The starting design is a 93-residue helical minibinder that rests its first, third and fifth helices against a hydrolase from Lentisphaerae bacterium ADurb.Bin242. All structures and binding effects described here come from computation, not measurement.

Target: MIIAVDFDNTIARTTFPEIHDEIAGAVAALSRFQNAGHTVILWTCREGKCLDEAILWLAGRGFTPDCVNCNSEKQIAEWGTDPRKIGADVYIDDRNALCEINWKRIEEFVNRKAVVSNE

Starting design: MSEEYAELLRELLRDRGREERVISLFRRYLREFINGGDKVPVYLILFVLANRGSESVFDAFEEMIEEALEENPDEDIEELRRKLRRVRRRRRR

Backbone model:
């Protein structure tokens, strides 16, 4: 599956542009998604130096996204185009309607969705 | 944020076509990581290579990591190997 995830107040608690603590379990869950064969796209409003800081922050925790603010090469090939919207099977963002960020519950949802897709 | 690491990221993004340079940087920063240094530089190199397709670069990186693990088994280095192998598999078009 393709998973699009925001950074600010989704992976880390932030007071933009300042990065505070990791939201519990975020990086470990994202790493497990990658190990399970999922594509993780970092989809963030951060640009320039602020984006560099988020990438460095993640790298210090042993995680690098597969794509940043872009569709995966596989998805572009399948569509024959590269729209502005990031195409994903799951969108993880604290601003999603009816969403509360809880990485344990998010991981359970992703794992259930992956199983259903194989049935 | 380390200004050194931000400069490294910018250099790596500019210098995608220079395999010898990338291999040299990885060798240096992997050695520093093994000696108790920061993991950031090796993960930045991995990030830049996420979509690169050079088998010779991946061969060199895997050899360096395997040698490091033989000398000093370490879970953080094992995780780096797992991430590298995943990036290598994903380099499909």
């Amino acid at each position: 599956m393709i998973i699009a995830v925001d950074f600010d107040n989704t992976i880390a608690r932030t007071t933009f542009p300042e990065i505070h603590d990791e939201i519990a379990g975020a990086v470990a869950a994202l790493s497990r998604f990658q190990n399970a064969g999922h594509t993780v796209i970092l989809w963030t409003c951060r640009e320039g130096k602020c984006l560099d800081e988020a990438i460095l922050w993640l790298a210090g925790r042993g995680f690098t996204p597969d794509c940043v603010n872009c569709n995966s090469e596989k998805q572009i090939a399948e569509w024959g185009t590269d729209p502005r919207k990031i195409g994903a099977d799951v969108y993880i963002d604290d601003r999603n309607a009816l969403c509360e960020i809880n990485w344990k519950r998010i991981e359970e949802f992703v794992n259930r969705k992956a199983v259903v897709s194989n049935e | 944020m380390s200004e050194e690491y931000a400069e490294l990221l910018r250099e790596l993004l500019r210098d995608r076509g220079r395999e010898e340079r990338v291999i040299s940087l990885f060798r240096r920063y992997l050695r520093e990581f093994i000696n108790g240094g920061d993991k950031v530089p090796v993960y930045l190199i991995l990030f830049v290579l996420a979509n690169r397709g050079s088998e010779s670069v991946f061969d060199a990186f895997e050899e360096m990591i395997e040698e490091a693990l033989e000398e000093n088994p370490d879970e953080d280095i094992e995780e780096l190997r797992r991430k590298l192998r995943r990036v290598r598999r994903r380099r499909r078009r």

On helix 1, Leu9 lies against target Asp52. On helix 3, Tyr43, Leu44 and Phe47 cover a patch that includes target Ile55, Leu56, Ala59 and Val68. On helix 5, Lys83 hydrogen-bonds to target Ser31, while Arg86 and Arg90 form salt bridges with target Asp66.

Residues belong to the binder unless marked as the target's. Each mutant is made from, and compared with, the template: the best design so far.

## Mutant 1

What do Ala6Leu, Leu9Phe and Val40Thr do together?

Prediction: They are expected to enhance affinity, and this mutant becomes the template. Ala6 only grazes target Leu56, whereas leucine packs against target Asp52, Glu53 and Leu56. Phe9 adds target Ile55, and position 40 shifts from target Ala59 to Gly60. Fuller packing by helix 1 is a plausible cause, though no substitution is isolated.

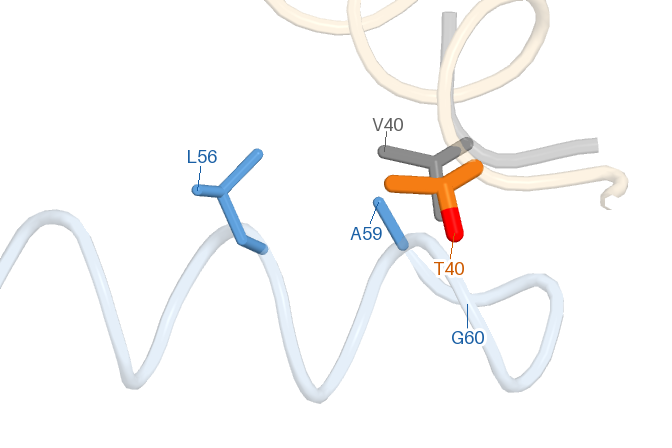
Val40Thr beside target Leu56, Ala59 and Gly60, with the old side chain gray, the new one orange and target residues blue. The close-ups each come from a single predicted structure, whose polar contacts are dashed; only those that persist from model to model count as bonds in the text.

## Mutant 2

How do Glu3Ile, Lys39Asn and Lys83Arg affect binding?

Prediction: They are predicted to weaken it. Lys83 hydrogen-bonds to target Ser31, Gln34 and Gly62, but arginine keeps only the Gln34 bond. Asn39 loosens the contact with target Gly60, and Ile3 loses a faint one with target Lys49.

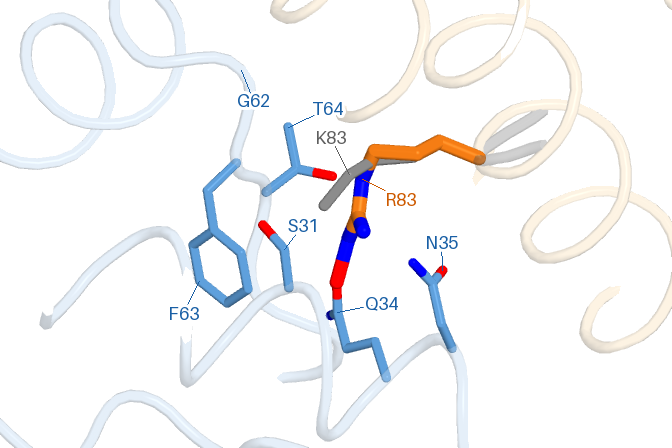
Lys83Arg near target Ser31, Gln34 and Gly62.

## Mutant 3

What follows from Leu6Met with Arg86Leu?

Prediction: The pair is expected to hurt. Met6 keeps leucine's partners. Leu86 still touches target Gln34, but gives up the salt bridge to target Asp66 and hydrogen bonds to the backbone of target Gln34 and His38, the likelier source of the loss.

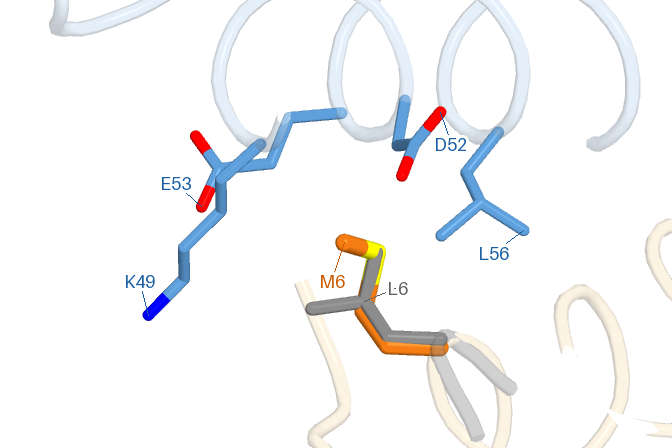
Leu6Met among target Lys49, Asp52, Glu53 and Leu56.

## Mutant 4

How does Leu6Ile with Phe47Glu fare?

Prediction: This mutant is predicted to bind far more weakly. No reliable pose emerges, so its contacts are unknown. Phe47 normally covers target Ile55, Thr64, Pro65 and Val68, a largely nonpolar surface where burying a charge is probably costly.

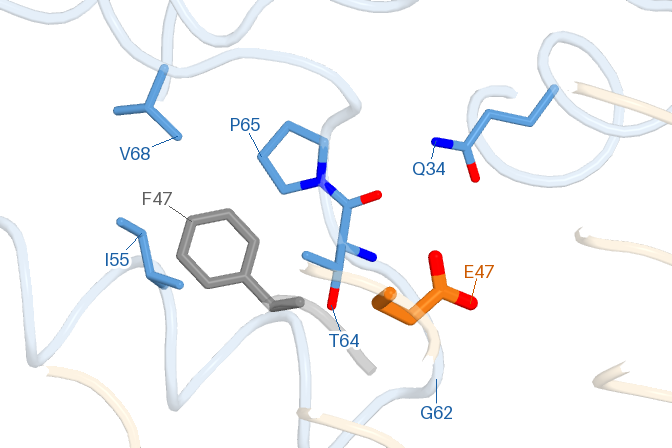
Phe47Glu with target Ile55, Thr64, Pro65 and Val68.

## Mutant 5

What about Leu6Ala, Tyr43Trp and Lys83Phe?

Prediction: They are expected to reduce affinity sharply, and the binder cannot be placed with confidence. Alanine offers less packing than Leu6, tryptophan may crowd Tyr43's site at target Ala59, Gly62 and Thr64, and phenylalanine cannot make Lys83's hydrogen bonds. Their separate effects are unknown.

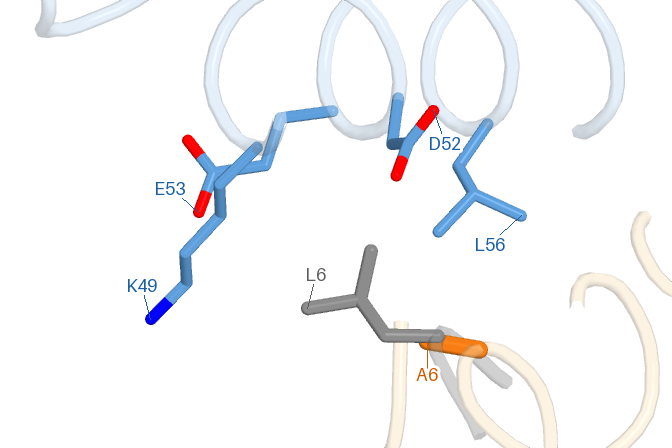
Leu6Ala, overlaid on the template's pose, near target Asp52, Glu53 and Leu56.

## Mutant 6

What is the effect of Ser2Gln and Ile77Val?

Prediction: They are expected to help, and both are carried forward. Gln2 newly brushes target Leu56, position 77 has no stable target contact either way, and Thr40 stops packing against target Gly60. These contacts do not explain the gain.

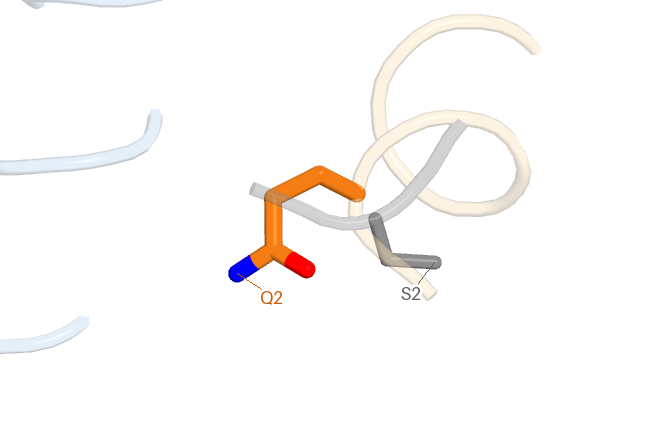
Ser2Gln, with no target residue near enough to draw.

## Mutant 7

Which way do Pro41Gly and Leu44Met move affinity?

Prediction: The mutant is predicted to bind more tightly and becomes the template. Position 41 stays off the target, and Met44 keeps target Leu56 while releasing Ala59. Elsewhere, Phe9 gains target Leu56, Arg10 gains target Asp52, and Lys83 switches from the side chain of target Ser31 to its backbone. The helices may be settling differently.

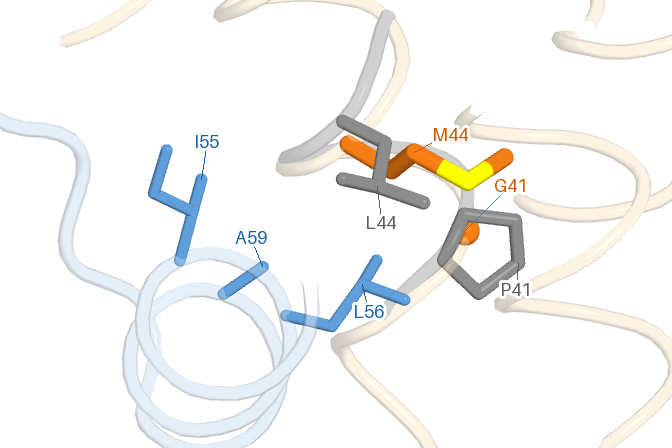
Leu44Met and Pro41Gly with target Ile55, Leu56 and Ala59.

## Mutant 8

What happens with Thr40Asn and Arg82His?

Prediction: They are predicted to weaken binding greatly, leaving no dependable pose. In the template, Thr40 only skims target Leu56, Ala59 and Gly60, and Arg82 hardly reaches target Asn35. Such light contacts leave the large loss unexplained.

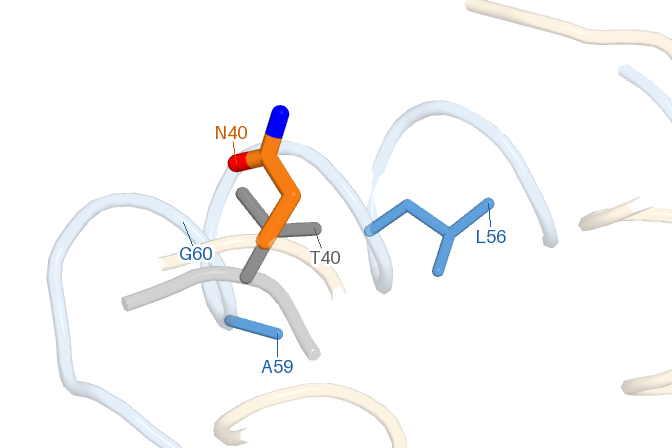
Thr40Asn beside target Leu56, Ala59 and Gly60.

## Mutant 9

How does binding respond to Leu6Lys and Lys39Glu?

Prediction: Much weaker binding is predicted. Lys6 retains target Glu53 and Leu56 but loses target Lys49 and Asp52. Glu39 turns a glancing contact with target Gly62 into packing and a backbone hydrogen bond. Poorer nonpolar packing at position 6 may outweigh that gain, although the charge reversal at 39 could also contribute.

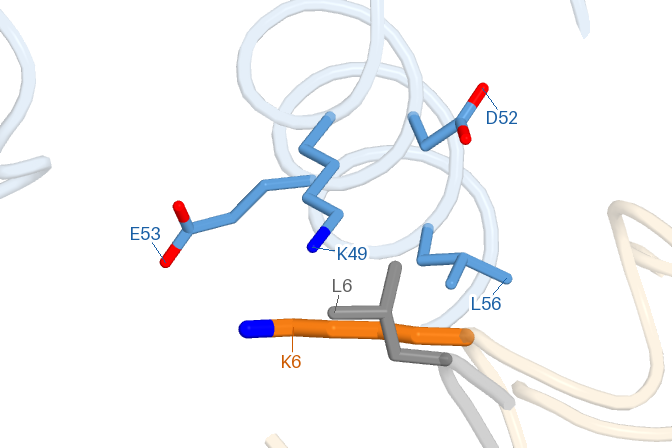
Leu6Lys among target Lys49, Asp52, Glu53 and Leu56.

## Mutant 10

What do Leu8Ile and Arg52Gly do?

Prediction: They are predicted to strengthen binding, and both join the template. Neither position holds a target contact before or after. Glu79 and Lys83 each gain a hydrogen bond to target Ser31, so the effect is presumably indirect.

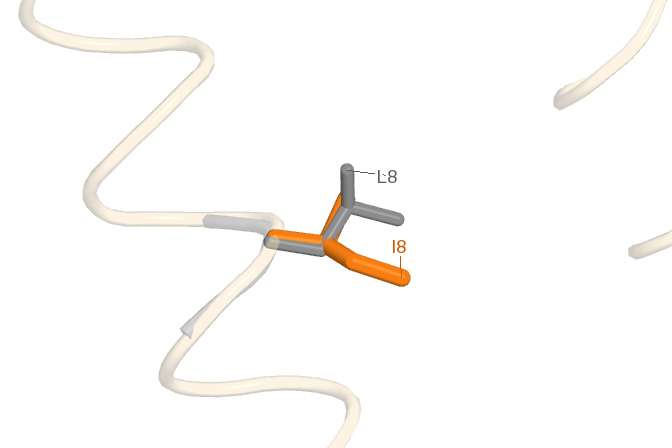
Leu8Ile, with no target residue within drawing range.

## Mutant 11

How do Asn51Gln and Leu84Phe compare with the template?

Prediction: They are expected to reduce affinity. Neither the old nor the new side chains engage the target, yet Glu79 and Lys83 each lose a hydrogen bond to target Ser31, perhaps because helix 5 shifts.

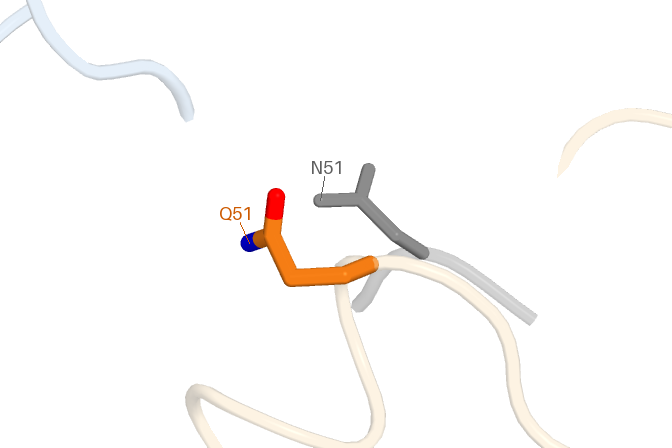
Asn51Gln, with no target residue close enough to show.

## Mutant 12

What comes of Thr40Pro, Phe47Tyr and Lys83Asn?

Prediction: The combination is expected to hurt badly. Tyr47 loses target Pro65, and Asn83 lacks lysine's hydrogen bonds to target Ser31, Gln34 and Asn35. Pro40 gains packing against target Gly60, but nearby Lys39 and Tyr43 each lose a contact. Proline may distort helix 3, and the added hydroxyl may fit poorly at 47.

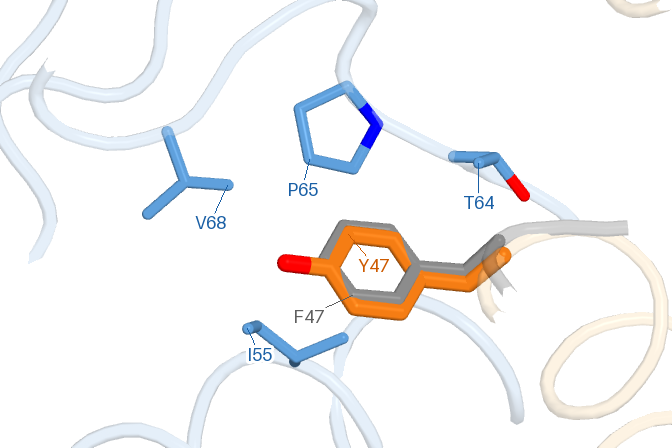
Phe47Tyr with target Ile55, Thr64, Pro65 and Val68.

## Mutant 13

Where do Tyr5Phe, Phe9Asn and Lys39Ile lead?

Prediction: This mutant is predicted to bind much more weakly. Asn9 loses all of phenylalanine's packing against target Asp52, Ile55 and Leu56, and Leu6 and Arg10 also lose contacts. Position 5 moves from target Leu56 to Asp52 and Ile55, and position 39 from target Gly62 to Gly60 and Arg61. A loosened helix 1 seems a likely cause.

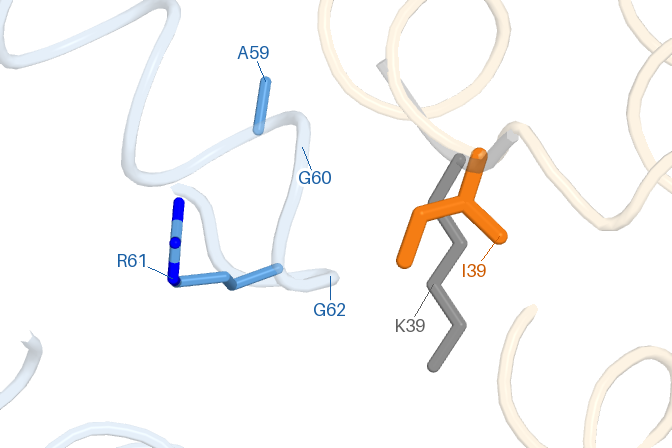
Lys39Ile near target Ala59, Gly60, Arg61 and Gly62.

## Mutant 14

What is the result of Tyr43Leu with Glu79His?

Prediction: The pair is predicted to weaken binding. Leu43 keeps target Ala59 and Gly62 but, unlike tyrosine, misses target Phe63 and Thr64. His79 gives up glutamate's hydrogen bonds to target Ser31 and Asn35.

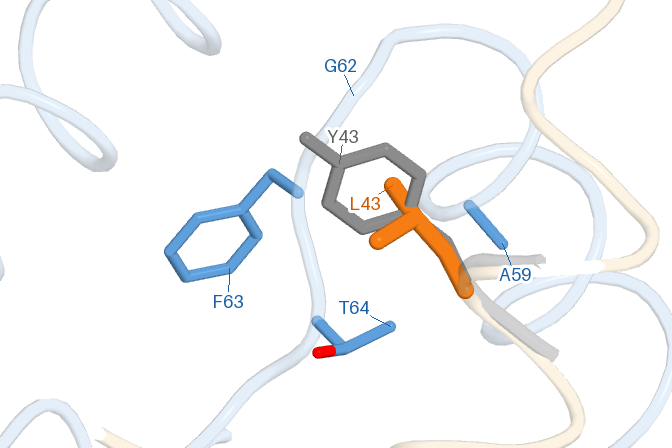
Tyr43Leu beside target Ala59, Gly62, Phe63 and Thr64.

## Mutant 15

What if Tyr43Leu is paired with Lys83Arg?

Prediction: This is also expected to hurt. Leu43 loses the same contacts, and Arg83 trades hydrogen bonds with target Ser31, Gln34 and Asn35 for one to the backbone of target Gly62. The repeated loss suggests that tyrosine's reach matters, though Tyr43Leu is never tested alone.

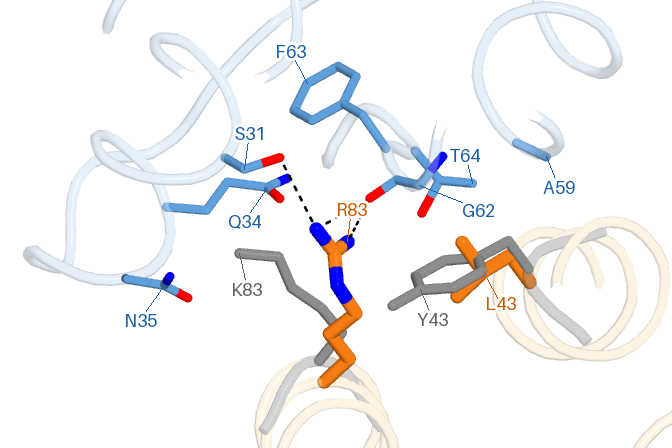
Lys83Arg and Tyr43Leu with target Ser31, Gln34, Gly62 and Thr64.

## Mutant 16

How do Asn35Glu and Lys83Asn affect the binder?

Prediction: Affinity is expected to stay about the same, and the template is retained. Binder position 35 remains off the interface, while Asn83 and Glu79 lose the hydrogen bonds around target Ser31 and Asn35. That network therefore looks dispensable, unless Glu35 compensates, which points to positions 40 and 47 as likelier causes in mutant 12.

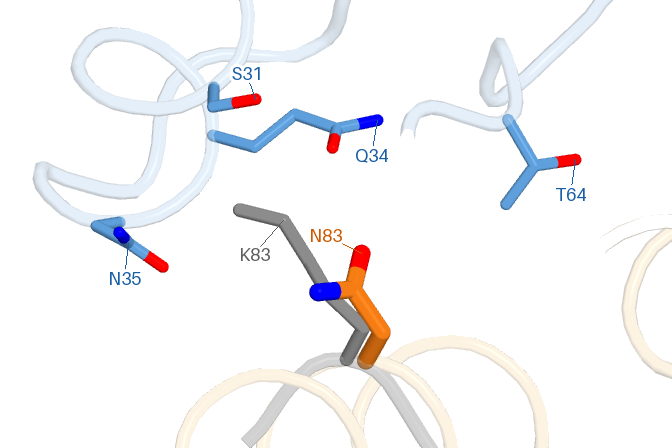
Lys83Asn near target Ser31, Gln34, Asn35 and Thr64.

## Mutant 17

What do Phe9Val and Met44Tyr do together?

Prediction: They are expected to reduce affinity. Tyr44 keeps target Leu56 and adds Ile55, but Val9 loses all of phenylalanine's contacts. As with Asn9, Leu6 and Arg10 also slip off target Lys49, suggesting that a large side chain at 9 seats helix 1.

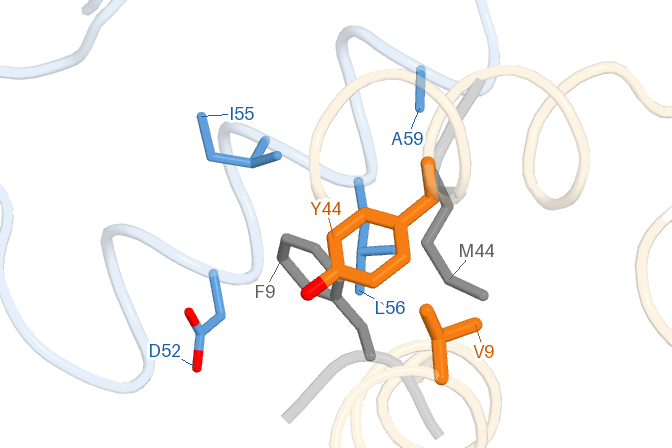
Met44Tyr and Phe9Val with target Asp52, Ile55, Leu56 and Ala59.

## What the target favors

The best design is mutant 10, predicted to bind far more tightly than the start, with a confidently modelled interface. It carries Ser2Gln, Ala6Leu, Leu8Ile, Leu9Phe, Val40Thr, Pro41Gly, Leu44Met, Arg52Gly and Ile77Val.

Final design: MQEEYLEIFRELLRDRGREERVISLFRRYLREFINGGDKTGVYMILFVLANGGSESVFDAFEEMIEEALEENPDEDVEELRRKLRRVRRRRRR

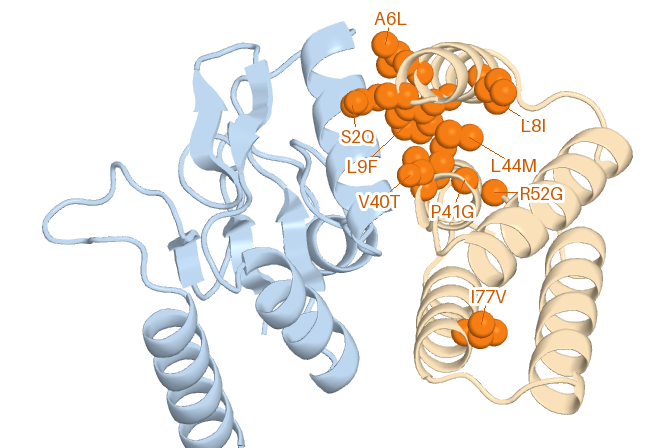
The final complex, with the target pale blue, the binder pale orange and side chains that differ from the start as orange spheres.

Because substitutions always come in groups, preferences at single positions are inferences. On helix 1, the predictions favor large nonpolar side chains, Leu6 and Phe9, over target Asp52, Ile55 and Leu56, with Tyr5 alongside and Arg10 forming a salt bridge to target Asp52. On helix 3, they favor aromatic rings, Tyr43 along target Gly62 to Thr64 and Phe47 over target Ile55, Pro65 and Val68, with Met44 against target Leu56.

Toward the binder's end, they favor positive charge: Arg86 and Arg90 pair with target Asp66, and Arg92 with target Glu73. Of these, only Arg86 is varied. Glu79 and Lys83 add hydrogen bonds that appear less essential.

The predictions argue against small or polar residues at 9, charge at 6 or 47, leucine at 43 or 86, and proline or asparagine at 40. Positions outside the interface also deserve attention, since changing them moves predicted affinity in both directions.